The target is a DUF4258 domain-containing protein from Bacillaceae.

Target sequence: MKILQEIKKVLMGGNGYFVIGHHVKKRLLDRGYVKGDIIGVIYNGNVVEVQYDQTFKTLKYVIAGSDLDGHPMVIVVARLPQHVFKVVTVMPPLDKNRFDRCI

Starting minibinder sequence: QFPFFKLSEKDREAIKKLRKLLEKTTDEKERELILKAIALIKAKALKDPDLYYDKKFRKKMWELAKKNPVMRAVFGEAFLDPKDQ

Here is the predicted structure of the unmutated complex.
Amino acid sequence: MKILQEIKKVLMGGNGYFVIGHHVKKRLLDRGYVKGDIIGVIYNGNVVEVQYDQTFKTLKYVIAGSDLDGHPMVIVVARLPQHVFKVVTVMPPLDKNRFDRCI
Amino acid sequence: QFPFFKLSEKDREAIKKLRKLLEKTTDEKERELILKAIALIKAKALKDPDLYYDKKFRKKMWELAKKNPVMRAVFGEAFLDPKDQ
């Protein structure tokens, strides 16, 4: 999927912006994540689903990968106009004691 | 480049102990604090300024650490105790 390559170009200083949503930043700690985990998923992950958001008329990419300590992590990135990519969701971590909303 | 970031062996061991504790913990508030501790270890290792001075969170983690020997061992090495406030 080319979306991950586009985001990587922006992260390396290319044209555009990679943005983590304010409410996502607030919830990272509660879920055992830091911003570095999100960047890691961009580099090590794969797109597992593409969604269309009817309300905002945007494509959303569900990306599954590994956090910095090797634990599974799922993020959702919205593709916005003018090469803007916004992380709109970080899913709660899956653990063995709970079947969680990973998907 | 960024994917080359590597947690120290000490930090990886601390997170591994916390994830094992998480597997045994059923109380949702305690699970959240364990997850926050994992995030704080990563943030400290990355020198992420968003987390390093959250005194309210650190106080909660210290109180939890008093009750749990695994948390005490990990937090005594990874987090500053109240005397550093």

Nothing here is measured: every structure and every effect on binding is a computed prediction.

The binder's K36 touches target L29 and forms a salt bridge with D30, its K42 pairs with target D37 and D67 and hydrogen-bonds to the G32 backbone, and its L46 rests on target L68. Do K36H, K42Q and L46K together undermine what the starting design does well?

Yes, they severely undermine predicted binding, and the mutant cannot be placed reliably on the target. Removing two lysines from acidic partners is a plausible cause, though the three effects cannot be separated. The starting design remains the parent sequence.

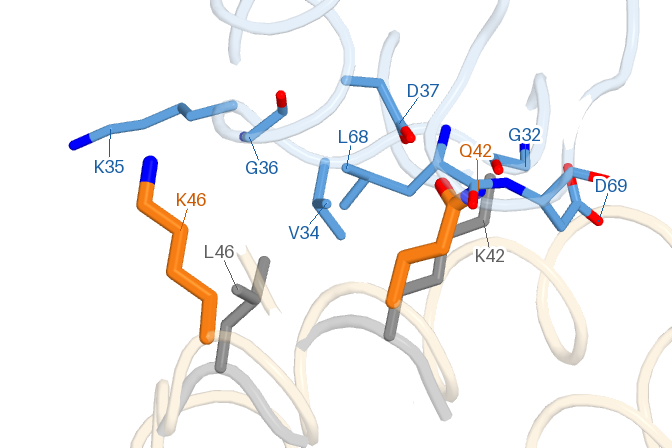
K42Q and L46K are laid onto the earlier pose, with old side chains gray, new ones orange, and target G32, V34, K35, G36, D37, L68 and D69 blue. Only one of the repeated predictions is pictured each time, with dashes for its possible hydrogen bonds; some don't hold up in repeat predictions, and the text doesn't count them.

Binder F2, in a loop, has no steady target contact, while K36 in helix 2 meets target L29 and D30. How does a mutant with F2L and K36Q compare with the parent sequence?

It probably outperforms it, and both mutations are carried forward. L2 grazes target G36 and I39, while Q36 stays against L29 and trades the D30 salt bridge for a hydrogen bond. Either mutation could be responsible, but position 36 apparently needs no positive charge.

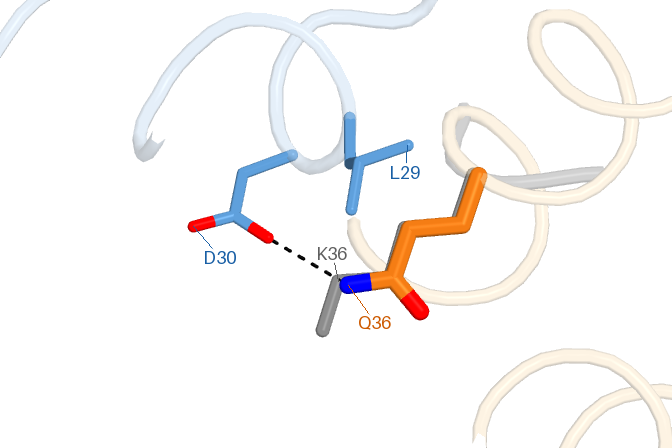
K36Q is shown with target L29 and D30.

Binder K42 now pairs with target D37, D67 and D69, lies against V34 and hydrogen-bonds to the G32 backbone. Does K42H hurt binding?

Yes, it is predicted to hurt badly, and no dependable pose emerges. Histidine is shorter than lysine and mostly uncharged, so it probably cannot reach and balance this cluster of aspartates.

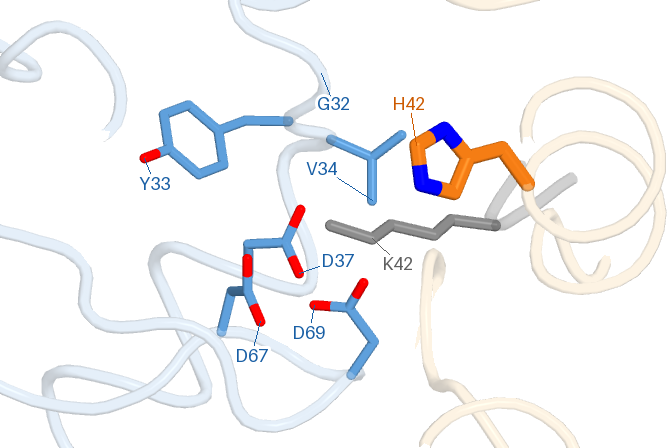
K42H is laid onto the earlier pose beside target G32, Y33, V34, D37, D67 and D69.

Binder Q36 touches target L29 and hydrogen-bonds to D30. What's Q36M likely to do to binding?

Likely nothing: the prediction is about level, and Q36 stays. Methionine lies against target D30 without the hydrogen bond, which suggests that this bond is dispensable.

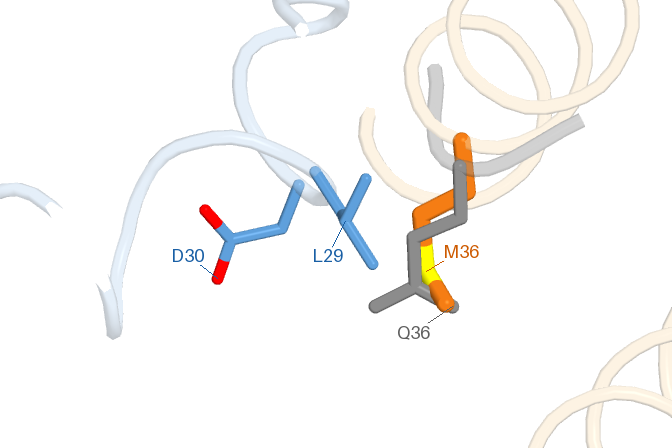
Q36M is shown with target L29 and D30.

The binder's first residue, Q1, brushes target I39 and Y43. Does the Q1I mutant retain, exceed or fall short of the parent sequence's binding?

It is predicted to retain it, and is not adopted. I1 has no steady target contact, so the glutamine's faint contacts probably contribute little.

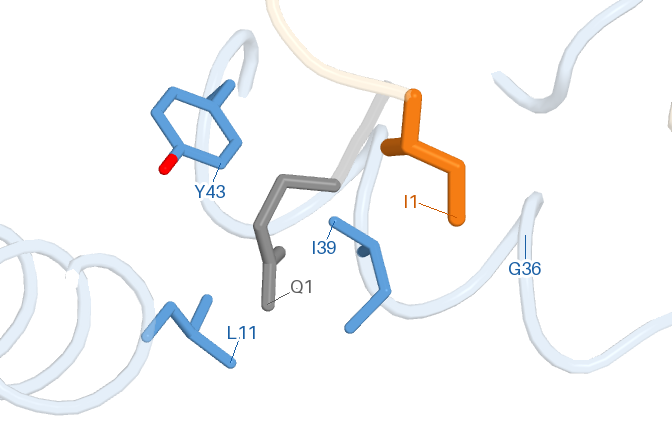
Q1I is shown with target L11, G36, I39 and Y43.

What happens to binding when the binder carries Q1H, replacing the same glutamine near target I39 and Y43?

Predicted binding stays level, and Q1 is kept. H1 only skims target I39, and elsewhere binder F57 loses its contact with target L29. The binder's tip appears tolerant of quite different side chains.

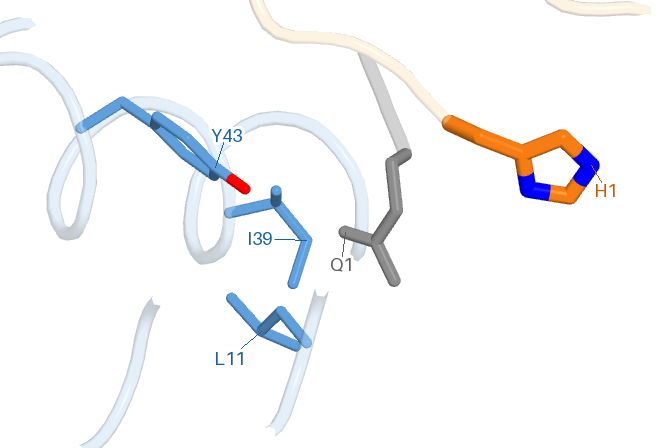
Q1H is shown with target L11, I39 and Y43.

In helix 1, binder I15 sits against target D69. Does I15K undermine what the parent sequence does well?

Yes, predicted binding is far worse, with no trustworthy placement on the target. A lysine beside an aspartate might look attractive, but the branched, nonpolar isoleucine may provide a fit that a flexible, charged side chain cannot.

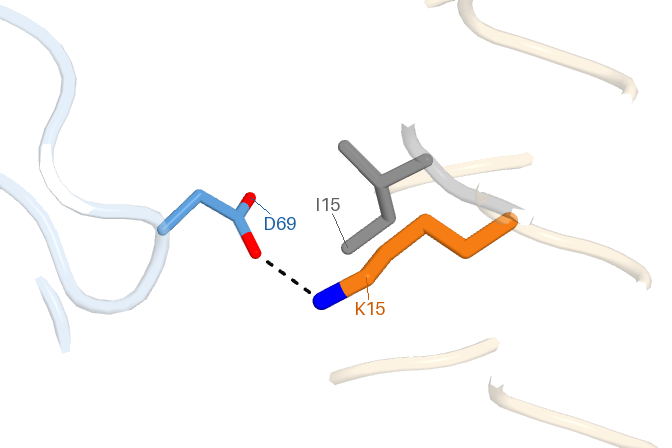
I15K is shown with target D69.

Binder A39, in helix 2, nestles against target L29 and G32. How does the A39R mutant compare with the parent sequence?

It is expected to underperform by a wide margin, and its pose is uncertain. Alanine facing glycine lets two backbones approach closely, and there is probably no room for arginine.

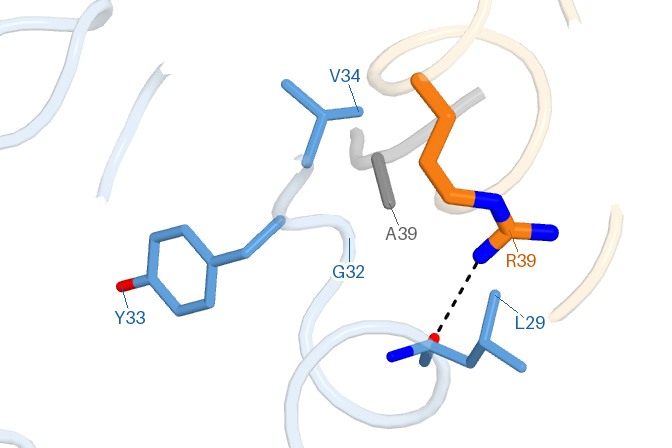
A39R is shown with target L29, G32, Y33 and V34.

Binder L35 contacts target D30, R31, G32 and P93, binder Q36 meets target L29 and D30, and binder R72 in helix 4 has no steady target partner. Do L35K, Q36E and R72K together hurt binding?

Yes, they hurt predicted binding, and the complex has no reliable arrangement. Lysine may spoil the leucine's fit, and glutamate may repel target D30, but no single mutation can be blamed.

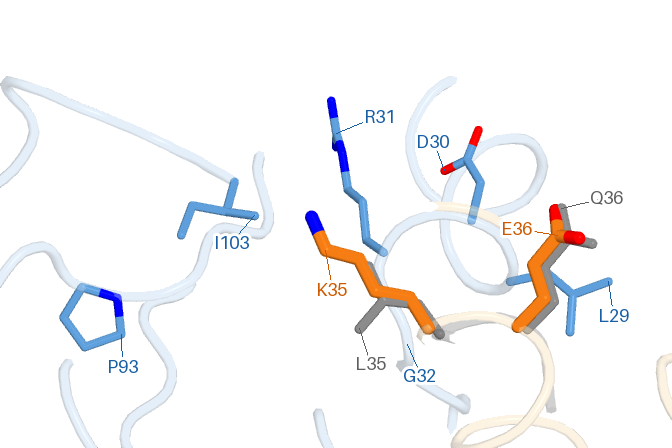
L35K and Q36E are shown with target L29, D30, R31, G32, P93 and I103.

Binder E32, in helix 2, lies against target D30, which is also negatively charged. What's E32K likely to do to binding?

Likely enhance it, according to the prediction, and E32K joins the parent sequence. K32 keeps the contact with target D30 and adds a salt bridge. The gain probably comes from turning repulsion into attraction.

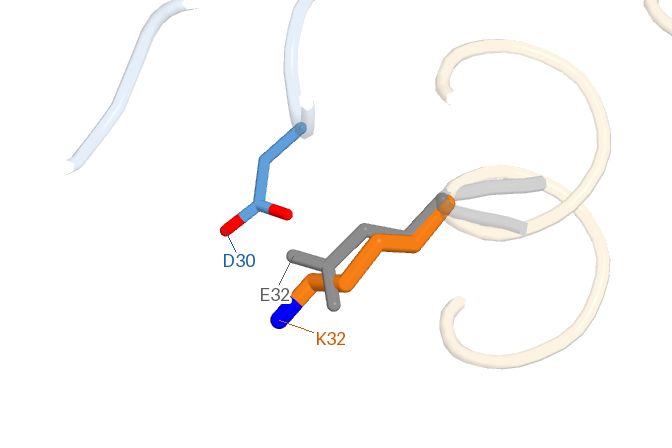
E32K is shown with target D30.

Binder L51, in a loop, leans on target L29. Does the L51V mutant retain, exceed or fall short of the parent sequence's binding?

It is predicted to exceed it, and L51V is carried forward. Valine touches the same target leucine, so the contacts do not explain the gain. The smaller side chain may simply sit more comfortably.

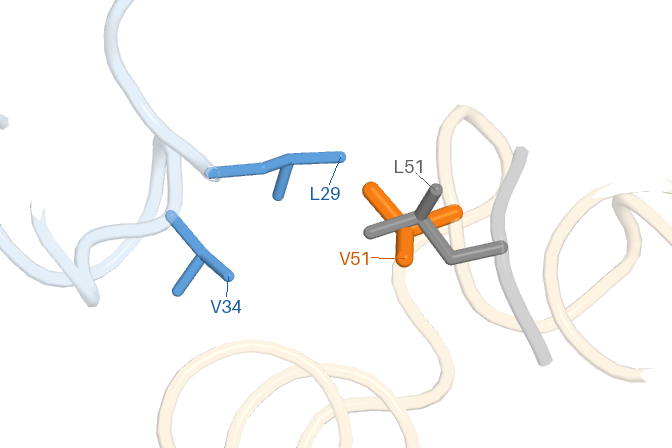
L51V is shown with target L29 and V34.

Binder E23 grazes target D95 and N97, binder E28 forms a salt bridge with target R98, and binder I38 brushes target G32. What happens to binding with E23S, E28W and I38Y?

Predicted binding deteriorates sharply. S23 and W28 have no steady target contacts, while Y38 meets target G32 and hydrogen-bonds to D69. Binder L7 loses target L68 and D69, and binder I15 also loses D69. The tyrosine may displace these residues, and the missing salt bridge may add to the cost.

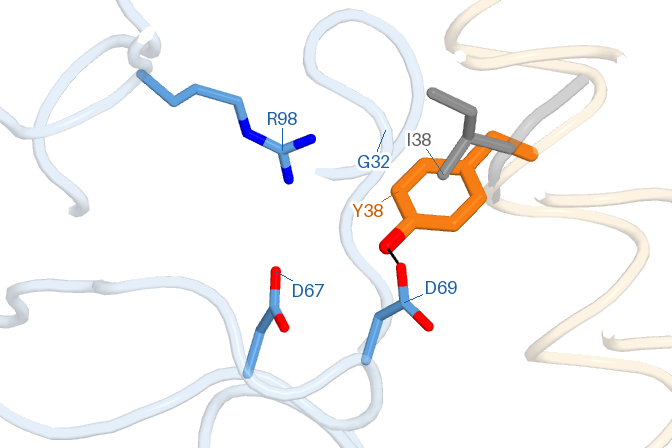
I38Y is shown with target G32, D67, D69 and R98.

Binder R31 pairs with target D95 while lying against the like-charged R98, and binder A43 just reaches target V34. Do R31I and A43L undermine what the parent sequence does well?

Yes, the predicted loss is large. I31 finds target L94, and L43 meets target L29 and V34, but the D95 salt bridge is gone. Binder E28 also loses target R98, and binder V51 loses target L29. The new nonpolar contacts apparently cannot repay these losses.

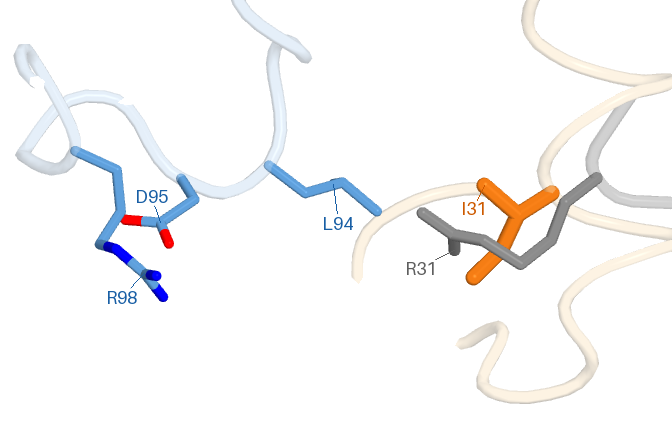
R31I is shown with target L94, D95 and R98.

Binder K42 still engages target D37, D67, D69, V34 and the G32 backbone. How does the K42Y mutant compare with the parent sequence?

It is expected to do far worse, and no convincing pose is found. Like histidine, tyrosine offers a ring in place of a flexible, charged amine, which strengthens the inference that this acidic site needs a positive charge.

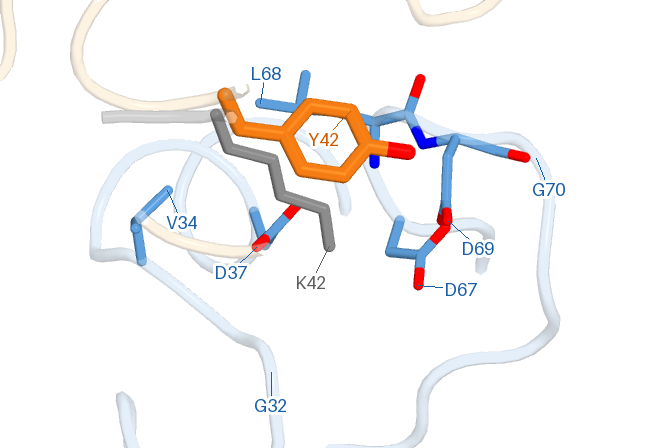
K42Y is laid onto the earlier pose beside target G32, V34, D37, D67, L68, D69 and G70.

Binder F5, in the loop before helix 1, rests on target L68. Does F5V hurt binding?

Yes, modelled binding suffers. V5 makes only glancing contact with target L68, probably because valine is too short to cover the leucine as the phenylalanine ring does.

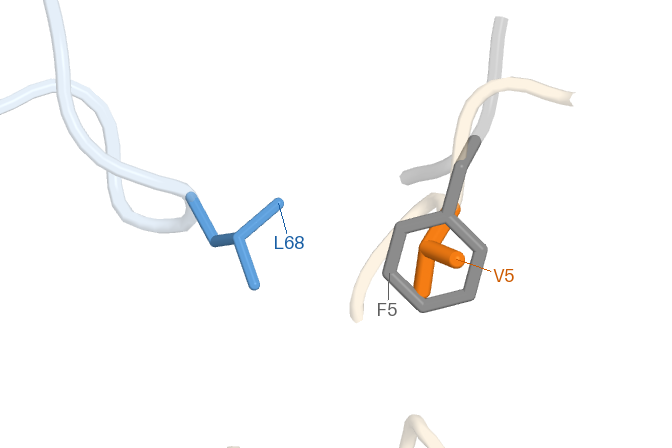
F5V is shown with target L68.

Binder L7 touches target L68 and D69, binder E28 pairs with target R98, and binder L35 fits against target D30, R31, G32 and P93. What are L7M, E28V and L35E likely to do to binding?

They are predicted to diminish it greatly. M7 only skims L68, V28 loses the salt bridge, and E35 keeps just target D30 and R31. Binder I38 gains contact with target G32, but binder R31 loses its bridge to D95, and K42 sits less closely against D69. Placing an acid beside target D30 may contribute, although the damage is spread across the interface.

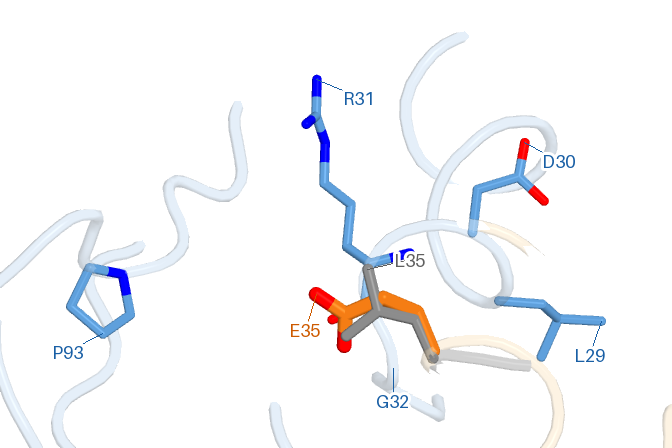
L35E is shown with target L29, D30, R31, G32 and P93.

Binder Y52, in a loop, and K56, in helix 3, have no steady target contacts, while neighbouring F57 touches target L29. Does a mutant with Y52T, K56E and F57M retain, exceed or fall short of the parent sequence's binding?

It exceeds it in the prediction, and all three mutations are kept. None of the new side chains steadily touches the target. Elsewhere, binder K42 gains contact with target L68 and gives up D69, including that salt bridge. These contacts do not explain the improvement.

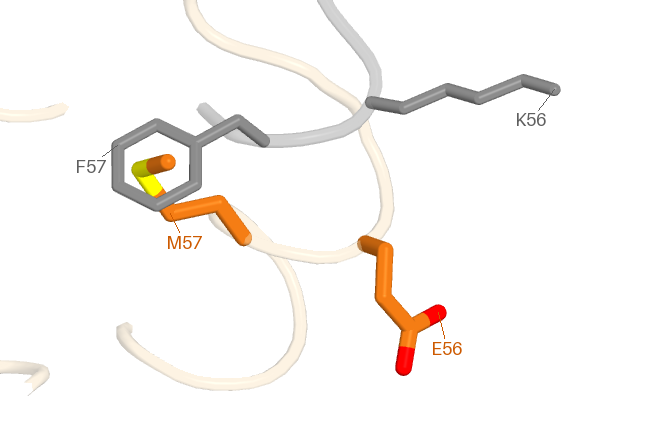
F57M and K56E are shown with the old binder laid onto the new pose and no target residue close enough to draw.

Binder E30 lies in helix 2 without a steady target partner. What happens to binding when the binder carries E30D?

Computed binding stays level, and E30 is retained. The aspartate has no steady target contact either, so shortening this side chain while keeping its charge probably matters little.

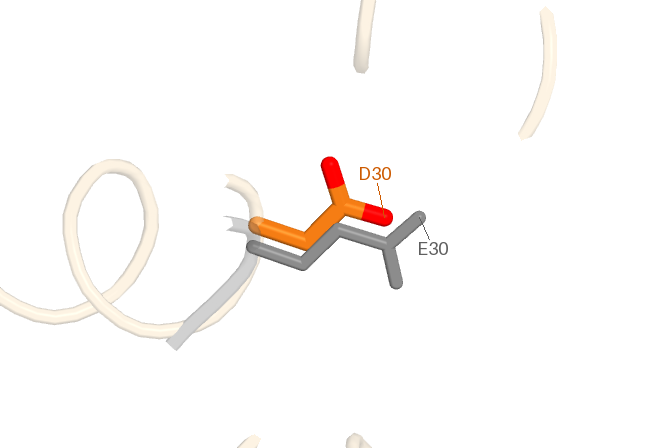
E30D is shown with no target residue close enough to draw.

Which design is best overall?

It is the one carrying F2L, E32K, K36Q, L51V, Y52T, K56E and F57M. It is predicted to bind far better than the starting design, and its interface is modelled with confidence.

Final sequence: QLPFFKLSEKDREAIKKLRKLLEKTTDEKERKLILQAIALIKAKALKDPDVTYDKEMRKKMWELAKKNPVMRAVFGEAFLDPKDQ

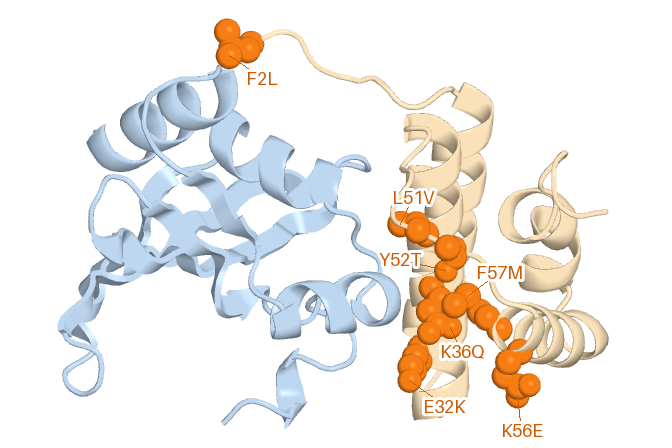
The final complex is shown with the target pale blue, the binder pale orange and the side chains that differ from the start as orange spheres.

What does this target want from a binder?

The predictions favor positive side chains placed to meet the target's aspartates. Binder K42 is the clearest case: it pairs with target D37 and D67 and bonds to the G32 backbone, and neither histidine nor tyrosine can replace it. At binder position 32, lysine is favored over glutamate opposite target D30. The final model also pairs binder R19 with target D67 and D69, binder R31 with target D95, and the acidic binder residues E28 and D50 with target R98 and K35 respectively, though none of these is tested alone.

Around these charges, the predictions favor nonpolar side chains of suitable size. Binder F5, L7 and L46 cover target L68, with phenylalanine preferred to valine at position 5. Binder I15 rests against target D69, and L35 fits the patch around target G32 and P93. Beside target L29, the binder does best with a small A39 and a compact V51. Position 36 accepts glutamine or methionine, and positions 1 and 30 tolerate the mutations tried.

The predictions argue against a ring at binder position 42, a bulky charged residue at 39, and lysine at 15 despite the nearby aspartate. Putting a charge at 35 or removing the salt bridges of binder E28 and R31 also looks unfavorable, although that evidence comes only from combined mutations.